Editing a minibinder against a fungal IgE-binding protein

The target is an IgE-binding protein from the fungal family Mycosphaerellaceae, or possibly one domain of it. Its binding site combines strands bearing hydrophobic side chains with loops offering aromatic, polar and charged groups.

Target sequence: MKPFTIAALTTLASTAAAQRSFYLMALRSASPIHFGAINANASGLWIGKESADYCPDIDGLRNSCPNSTSAIFGISQDGVQSNTTGNLYLDVIVPGGQQIYIEPSCGKVLYTTHHSVSKPQGSILGGWSLDTTRGGDLSFLAYNNGTFFCPVDNTTDPVTRQPRGPWQMYASLPNVTLPSKSCLGANLLASNTSGPGAFEYS

Starting binder, a helical protein of 75 residues: MKKKSKAQESLLDHAAKALDEADEDEEVKEKKKYVKKLKDSDDALSEDEVAELIKIYYKYAKGGKENFDDDEFFA

Predicted starting complex, target first:
């Protein structure tokens, strides 16, 4: 009955200098998004797309960029601590990083790029938490009132009888309606890895 | 098209690490063979395989949850 141990918290505190890097998968049984990897493409986060990246054509970088078919994420220290939330970001090389933010009119989850290092007015940064109390290598990422995946292509897959997708990530915001009745909520499994995932996700 | 994602490979690696750190008995030996079979294949993991790897991780990892409940983790 007592799965939580001080040893796990002590171990994390002892290595507090290390940042967490992780992949994300959606967990929603009996759905087209179950076990779908969450990837970065066109400033959005998706299930059903591979990540897209930019590798600059400069001496010393041209052949050194990570292979970016998958998105790798990080979270600020406040997001790992008890009773606080923090900022989610993409684990990248580009100076200034890539901050994940939420567009407030519909909850769409986006990230900054070198084309637009400024976020739109009213963008939301915090609200993310990583629950590491059940194990250090597999953790659960959450946003305040939940995360949802909404299909862009609403045509029906003949095998699953559900929207084809791809599925774009949204965060639930108070008094904000999701873009579709077909959106599916999910828990998010974070699986630790080594970053960075790309020079820059595009 | 039906290749493992990097996230699935990472899950496999964590389950394998948890088994390597566990006290060896016959069940652990059997689980190690299961995980190795999945790692040696290029095929994407099925729903049952992913669920089993999550169960393996939490059973054997330090500080892991002793009882895994599918309903608690899968929406």
């Amino acid at each position: 009955m007592k799965p939580f141990t001080i040893a796990a918290l002590t171990t994390l505190a002892s290595t507090a200098a290390a940042q967490r890097s992780f992949y994300l998968m959606a967990l929603r049984s009996a759905s087209p998004i179950h076990f779908g990897a969450i990837n970065a493409n066109a400033s959005g986060l998706w299930i059903g797309k591979e990540s897209a990246d930019y590798c600059p054509d400069i001496d010393g970088l041209r052949n050194s960029c990570p292979n970016s078919t998958s998105a790798i994420f990080g979270i600020s220290q406040d997001g790992v601590q008890s009773n606080t939330t923090g900022n989610l970001y993409l684990d990248v090389i580009v100076p200034g990083g890539q901050q994940i933010y939420i567009e407030p009119s519909c909850g769409k989850v986006l990230y900054t790029t070198h084309h637009s290092v400024s976020k739109p007015q009213g963008s939301i940064l915090g609200g993310w938490s990583l629950d590491t109390t059940r194990g250090g290598d597999l953790s659960f990422l959450a946003y305040n009132n939940g995360t949802f995946f909404c299909p862009v292509d609403n045509t029906t897959d003949p095998v699953t009888r559900q929207p084809r997708g791809p599925w774009q990530m949204y965060a639930s915001l108070p008094n904000v309606t999701l873009p579709s009745k077909s959106c599916l909520g999910a828990n998010l499994l974070a699986s630790n890895t080594s970053g960075p995932g790309a020079f820059e996700y595009s | 098209m039906k290749k493992k994602s990097k996230a699935q490979e990472s899950l496999l690696d964590h389950a394998a690490k948890a088994l390597d750190e566990a006290d060896e008995d016959e069940e652990v030996k059997e689980k190690k063979k299961y995980v190795k079979k999945l790692k040696d294949s290029d095929d994407a993991l099925s729903e049952d395989e992913v669920a089993e790897l999550i169960k393996i991780y939490y059973k054997y990892a330090k500080g892991g949850k002793e009882n895994f409940d599918d309903d608690e983790f899968f929406a």

All structures and binding effects described here are computed predictions, not measurements. Each candidate edits the incumbent, the best binder so far.

1. After Lys17→Asn, how well does this binder bind? Prediction: Probably about as well as before, so the incumbent stays. In helix 1, lysine only grazes target Asp137 and asparagine makes no lasting contact, suggesting that little is at stake here.

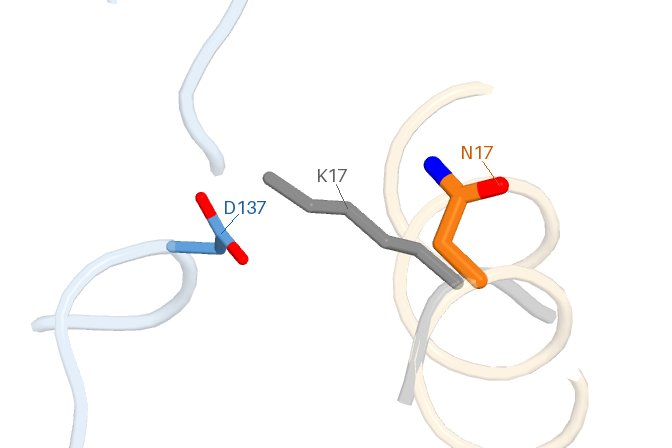
Lys17→Asn beside target Asp137, with the old side chain gray, the new one orange and target residues blue. Here and below, any dashes link polar atoms that lie close in one sampled model; the discussion ignores those that don't recur across predictions.

2. If Ser5→Tyr and Ser10→His were made, would binding suffer? Prediction: Yes, severely, and both edits are dropped. Loop residue Ser5 merely brushes target Ala37, but Ser10 in helix 1 rests against target Tyr23 and hydrogen-bonds to target Ser191 and the Asn192 backbone. The candidate has no reliable bound arrangement. Histidine may be too large here, though tyrosine could share the blame.

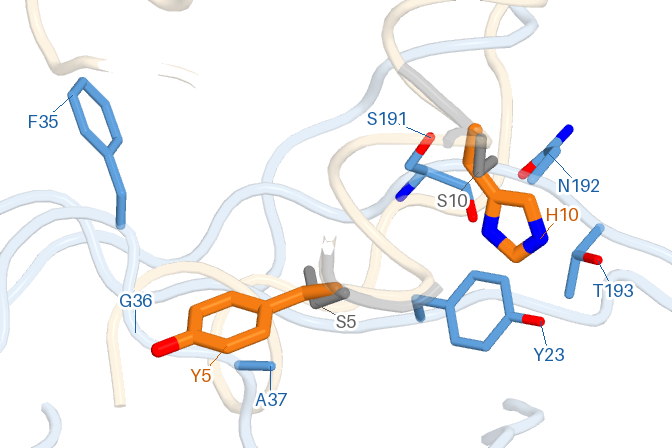
Ser10→His and Ser5→Tyr, overlaid on the earlier pose, with target Tyr23, Ala37, Ser191 and Asn192.

3. How would Ser10→His, Glu47→Trp and Ala75→Trp change engagement with the target? Prediction: They weaken it greatly, so the incumbent stays. Glu47 in helix 3 normally lies against target His34 and Phe35, and terminal Ala75 against target Arg28. The bulkier candidate cannot be placed confidently. This second setback with His10 casts suspicion on it without isolating it.

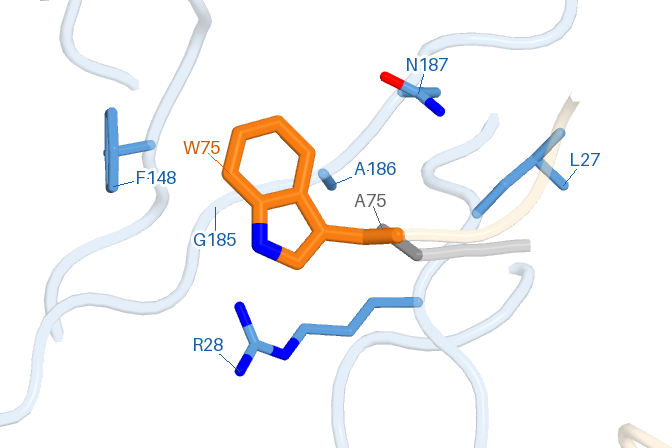
Ala75→Trp with target Leu27, Arg28 and Gly185 to Asn187.

4. Can Tyr57→Val be made without losing binding? Prediction: Yes, binding should hold steady, though the edit is not adopted. Valine, in helix 3, gives up tyrosine's hydrogen bonds to the target backbone at Gly136 and Asp137 but still touches target Leu138. Those bonds therefore seem dispensable in this design.

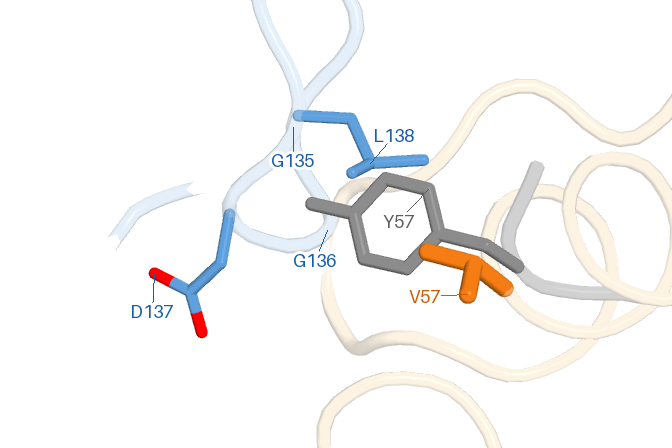
Tyr57→Val with target Gly135 to Leu138.

5. After His14→Asn and Ala51→Glu, how well does this binder bind? Prediction: Probably better, and it becomes the incumbent. Asn14 in helix 1 keeps histidine's hydrogen bond to the target's Asn192 backbone and adds one to target Ser191. Glu51 in helix 3 settles against target Phe35, which alanine scarcely reaches. Either edit could account for the gain.

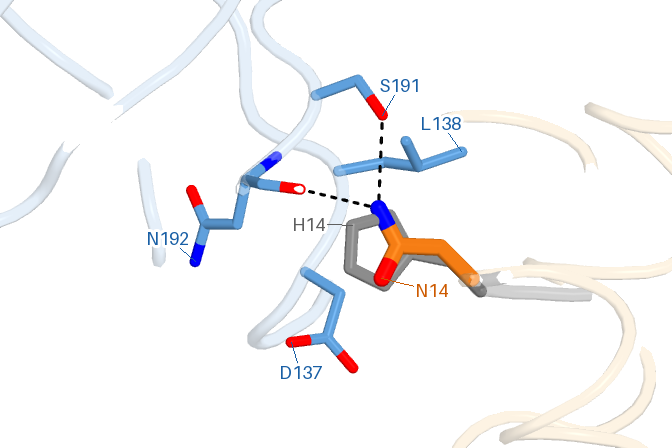
His14→Asn with target Asp137, Leu138, Ser191 and Asn192.

6. If Asn14→Lys, Glu52→Gln and Asp70→Ser were made, would binding suffer? Prediction: Yes, and none is kept. Positions 52 and 70 have no lasting target contact before or after. Lys14 preserves asparagine's hydrogen bonds, but binder Ser10, Tyr57 and Tyr58 each lose one to the target backbone. The longer side chain may unsettle its neighbours.

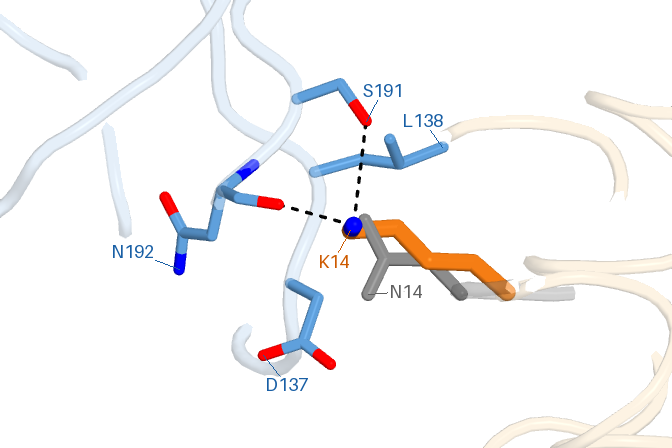
Asn14→Lys with target Asp137, Leu138, Ser191 and Asn192.

7. How would Lys6→Met and Ile54→Gln change engagement? Prediction: They weaken it sharply and are discarded. Lys6 in helix 1 contacts target Tyr23 and Ser70, while Ile54 in helix 3 meets target Phe35 and Leu189. No dependable pose emerges afterwards. Placing a polar amide on that hydrophobic patch is one plausible cause.

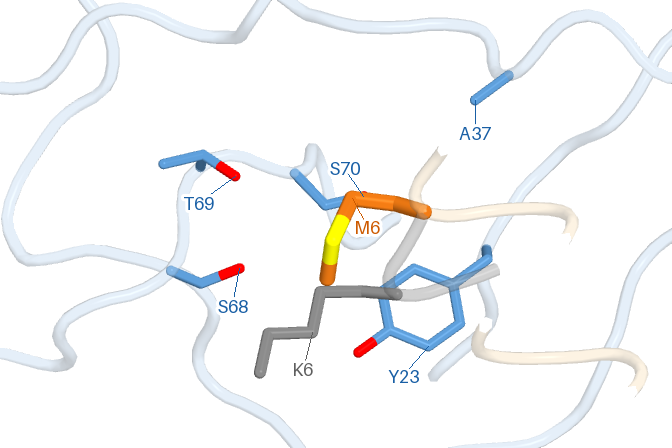
Lys6→Met with target Tyr23, Ala37 and Ser68 to Ser70.

8. Can Glu47→Met and Tyr57→Leu be made without losing binding? Prediction: No, binding likely drops steeply, and the incumbent stays. The original residues touch target His34 and Phe35, and the target loop around Asp137, respectively; their replacements cannot be placed reliably. Since valine is tolerated at 57, losing tyrosine alone seems an insufficient explanation.

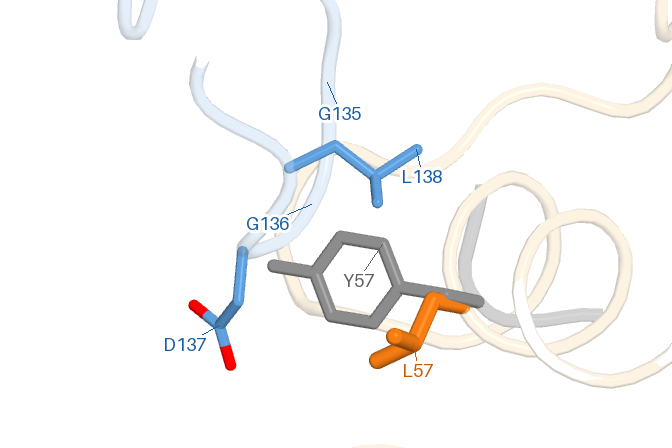
Tyr57→Leu with target Gly135 to Leu138.

9. After Glu51→Leu, how well does this binder bind? Prediction: Probably about as well, so Glu51 remains. Although more hydrophobic, leucine makes less contact with target Phe35. Gains elsewhere, including binder Phe74 against target Leu27 and His34, may compensate.

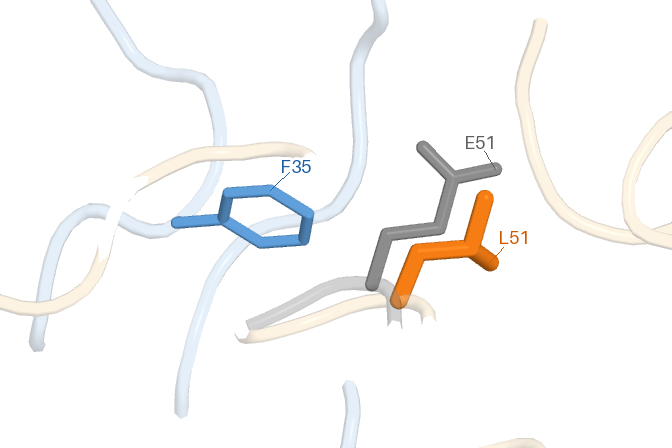
Glu51→Leu with target Phe35.

10. If Asn14→Glu, Ser46→Asp and Tyr57→Ile were made, would binding suffer? Prediction: Yes, and all are dropped. Glu14 lacks the hydrogen bond to target Ser191, Ile57 touches only target Leu138, and loop position 46 stays out of contact. Binder Lys17 also loses a salt bridge to target Asp137. An added negative charge near that aspartate may be unfavorable.

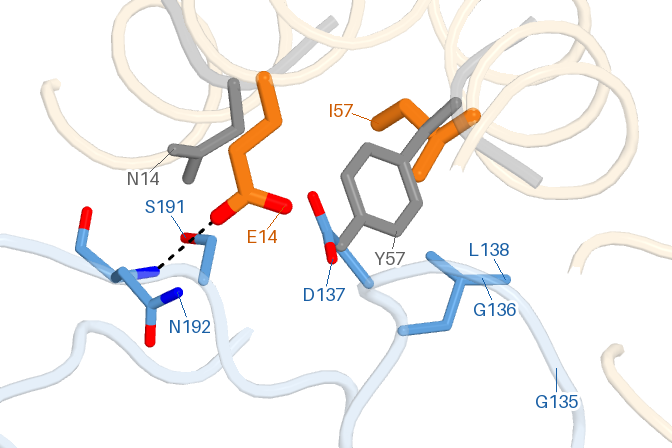
Tyr57→Ile and Asn14→Glu with target Gly135 to Leu138, Ser191 and Asn192.

11. How would Glu47→Gln change engagement? Prediction: It weakens engagement, so Glu47 remains. Both side chains lie against target His34 and Phe35, leaving the result unexplained by contacts. Their similar shapes suggest that charge may matter in this particular incumbent.

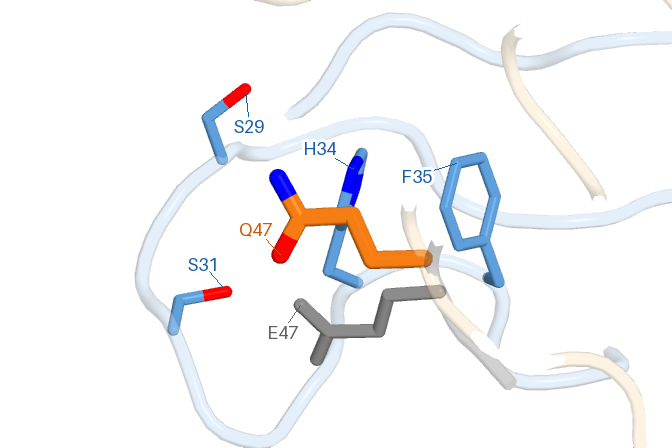
Glu47→Gln with target Ser29, Ser31, His34 and Phe35.

12. Can Ile54→Leu and Phe73→Asp be made without losing binding? Prediction: No, binding likely falls a long way, and neither is kept. Phe73 in helix 4 sits against target Leu27, Phe140 and Leu189, a hydrophobic surface ill suited to aspartate. With no trustworthy pose for the candidate, altered branching at 54 is also a possible cause.

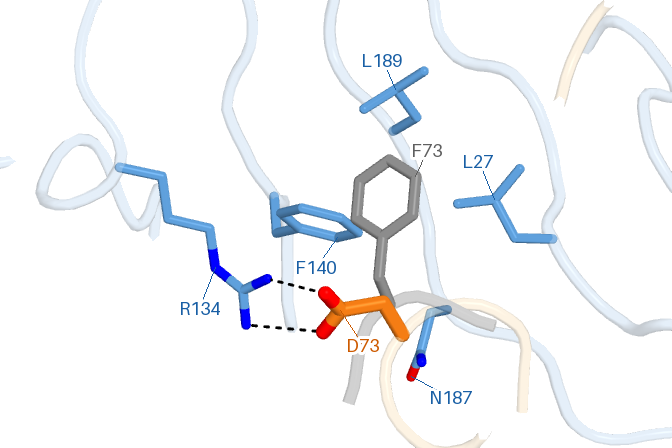
Phe73→Asp with target Leu27, Phe140 and Leu189.

13. After Phe73→Leu, how well does this binder bind? Prediction: Probably better, and the edit is carried forward. Leucine retains only target Phe140 from the ring's partners, while binder Glu72 gains contact with target Arg134. A smaller hydrophobic side chain may let helix 4 sit more comfortably.

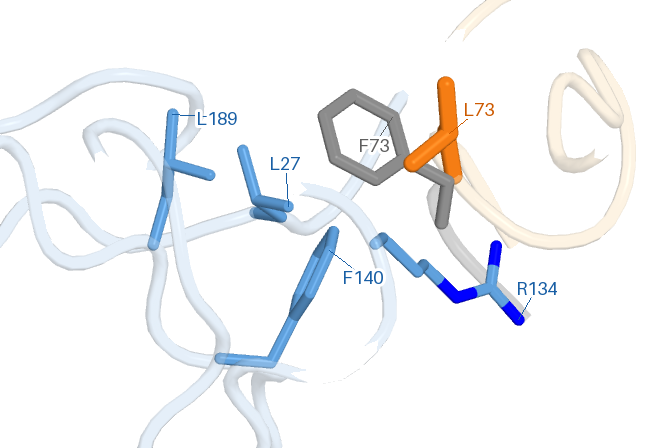
Phe73→Leu with target Leu27, Arg134, Phe140 and Leu189.

14. If Asn14→Ile, Glu47→Ala and Tyr57→Leu were made, would binding suffer? Prediction: Yes, heavily, so the incumbent stays. No convincing complex is modelled. The nonpolar replacements at 14 and 57 cannot supply side-chain hydrogen bonds to target Ser191, Asn192, Gly136 or Asp137, and alanine has less reach toward target Phe35. These effects cannot be separated.

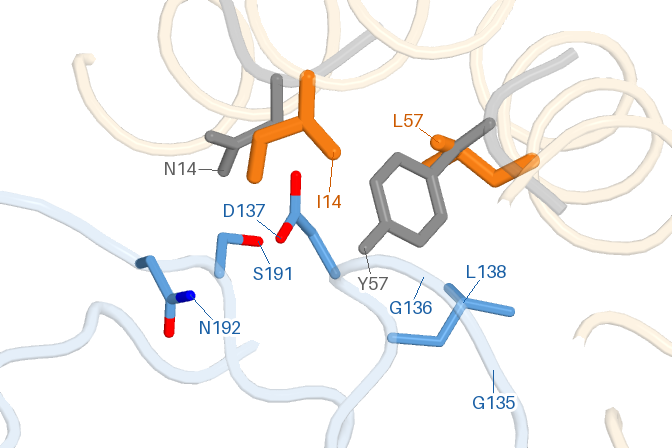
Asn14→Ile and Tyr57→Leu with target Gly135 to Leu138, Ser191 and Asn192.

15. How would Lys6→Gln and Ser10→Ala change engagement? Prediction: They weaken it and are set aside. Gln6 gains hydrogen bonds along the target loop from Asn67 to Ser70. Ala10 still touches target Tyr23 but loses serine's bonds to target Ser191 and Asn192. The missing hydroxyl may outweigh glutamine's gains.

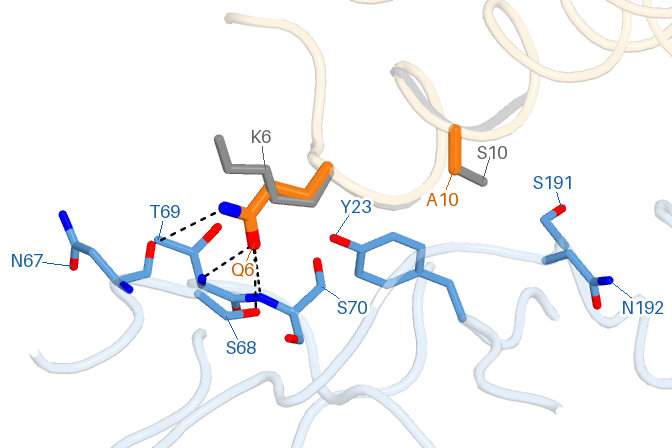
Lys6→Gln and Ser10→Ala with target Tyr23, Asn67 to Ser70, Ser191 and Asn192.

16. Can Val50→Gly be made without losing binding? Prediction: Yes, binding should improve, making this the incumbent. Position 50 in helix 3 largely lets go of target Phe35, but binder Leu11 now meets that residue and binder Gln8 hydrogen-bonds to its backbone. Although glycine usually destabilizes helices, removing bulk here may let helix 1 approach.

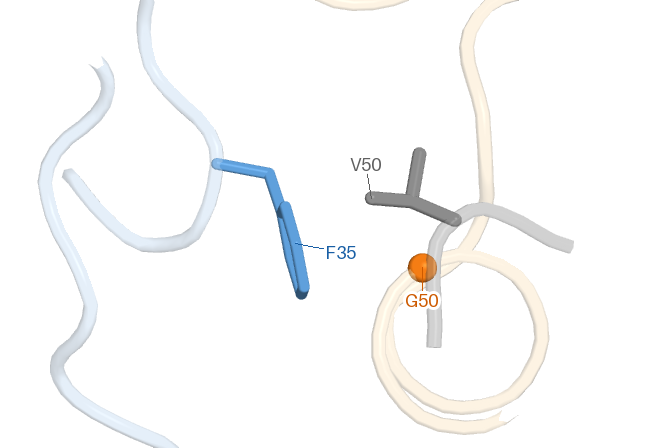
Val50→Gly with target Phe35.

17. After Lys6→Ala, Leu73→Val and Ala75→Met, how well does this binder bind? Prediction: Probably better, and all three are kept. Ala6 retains contact with target Tyr23, and its backbone bonds to target Thr69. Val73 preserves leucine's contacts with target Phe140 and Asn187. Met75 lies along target Gly185 to Asn187, whereas alanine only skims the surface. No single edit can claim the credit.

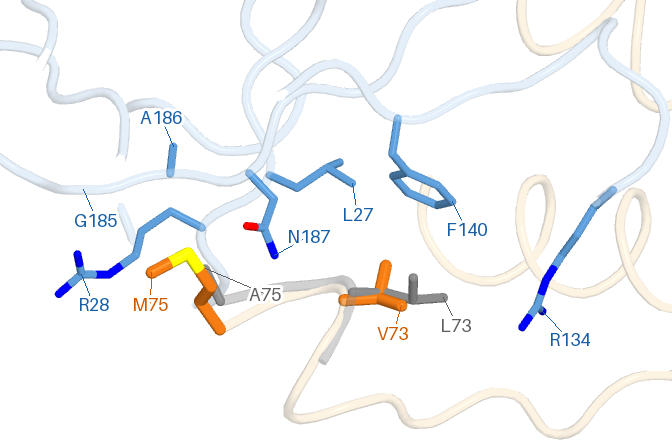
Ala75→Met and Leu73→Val with target Phe140 and Gly185 to Asn187.

18. If Glu47→Asn were made, would binding suffer? Prediction: No, it would hold steady, and the incumbent stays. Asparagine keeps contact with target His34 but loses target Ser29 and a hydrogen bond to the target's Ala30 backbone. Binder Tyr57 gains a bond to the target's Leu138 backbone, perhaps compensating. Charge at 47 appears unnecessary in this setting.

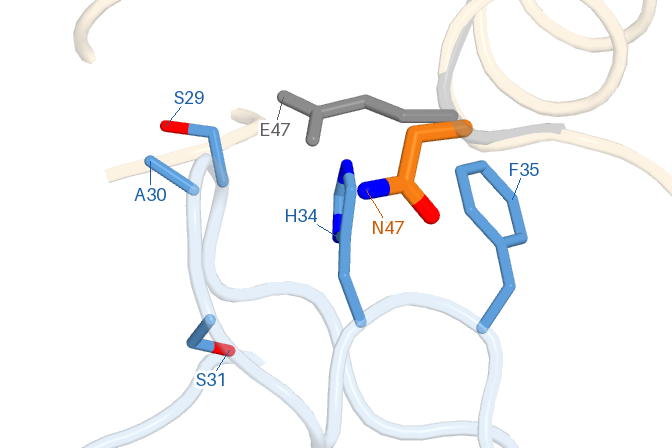
Glu47→Asn with target Ser29, Ala30, His34 and Phe35.

The best design overall is candidate 17, predicted to bind far better than the start, with a confidently modelled interface. It carries Lys6→Ala, His14→Asn, Val50→Gly, Ala51→Glu, Phe73→Val and Ala75→Met.

Final sequence: MKKKSAAQESLLDNAAKALDEADEDEEVKEKKKYVKKLKDSDDALSEDEGEELIKIYYKYAKGGKENFDDDEVFM

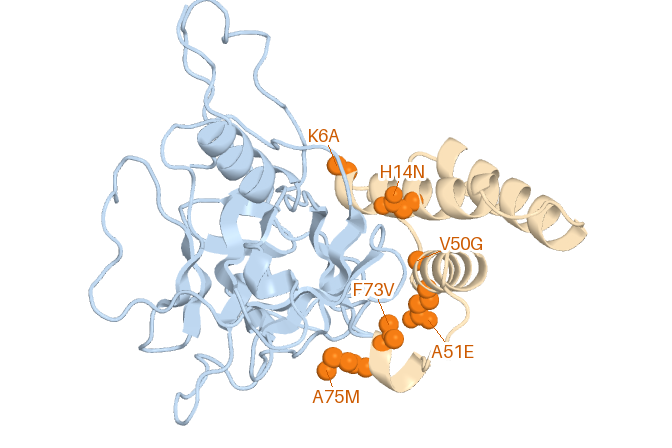
The final complex, with the target pale blue, the binder pale orange and side chains that differ from the start as orange spheres.

The predictions favor compact hydrogen-bonding side chains, Ser10 and Asn14, facing target Ser191 and Asn192. Beside them, binder Leu11, Ile54, Tyr58 and Phe74 cover the hydrophobic surface formed by target Leu27, Phe35, Leu138, Phe140 and Leu189. Single edits support less bulk at two binder positions: glycine at 50 and leucine at 73. Ala6, Glu51, Val73 and the longer Met75 are favored as parts of combinations. Position 57 accepts valine as well as tyrosine, and glutamate is the safest choice at 47, although asparagine is tolerated in the final design.

The predictions argue against glutamine at 47. Less certainly, because these edits come in groups, they also disfavor histidine or alanine at 10, charged or nonpolar replacements at 14, glutamine or leucine at 54, leucine at 57 and aspartate at 73.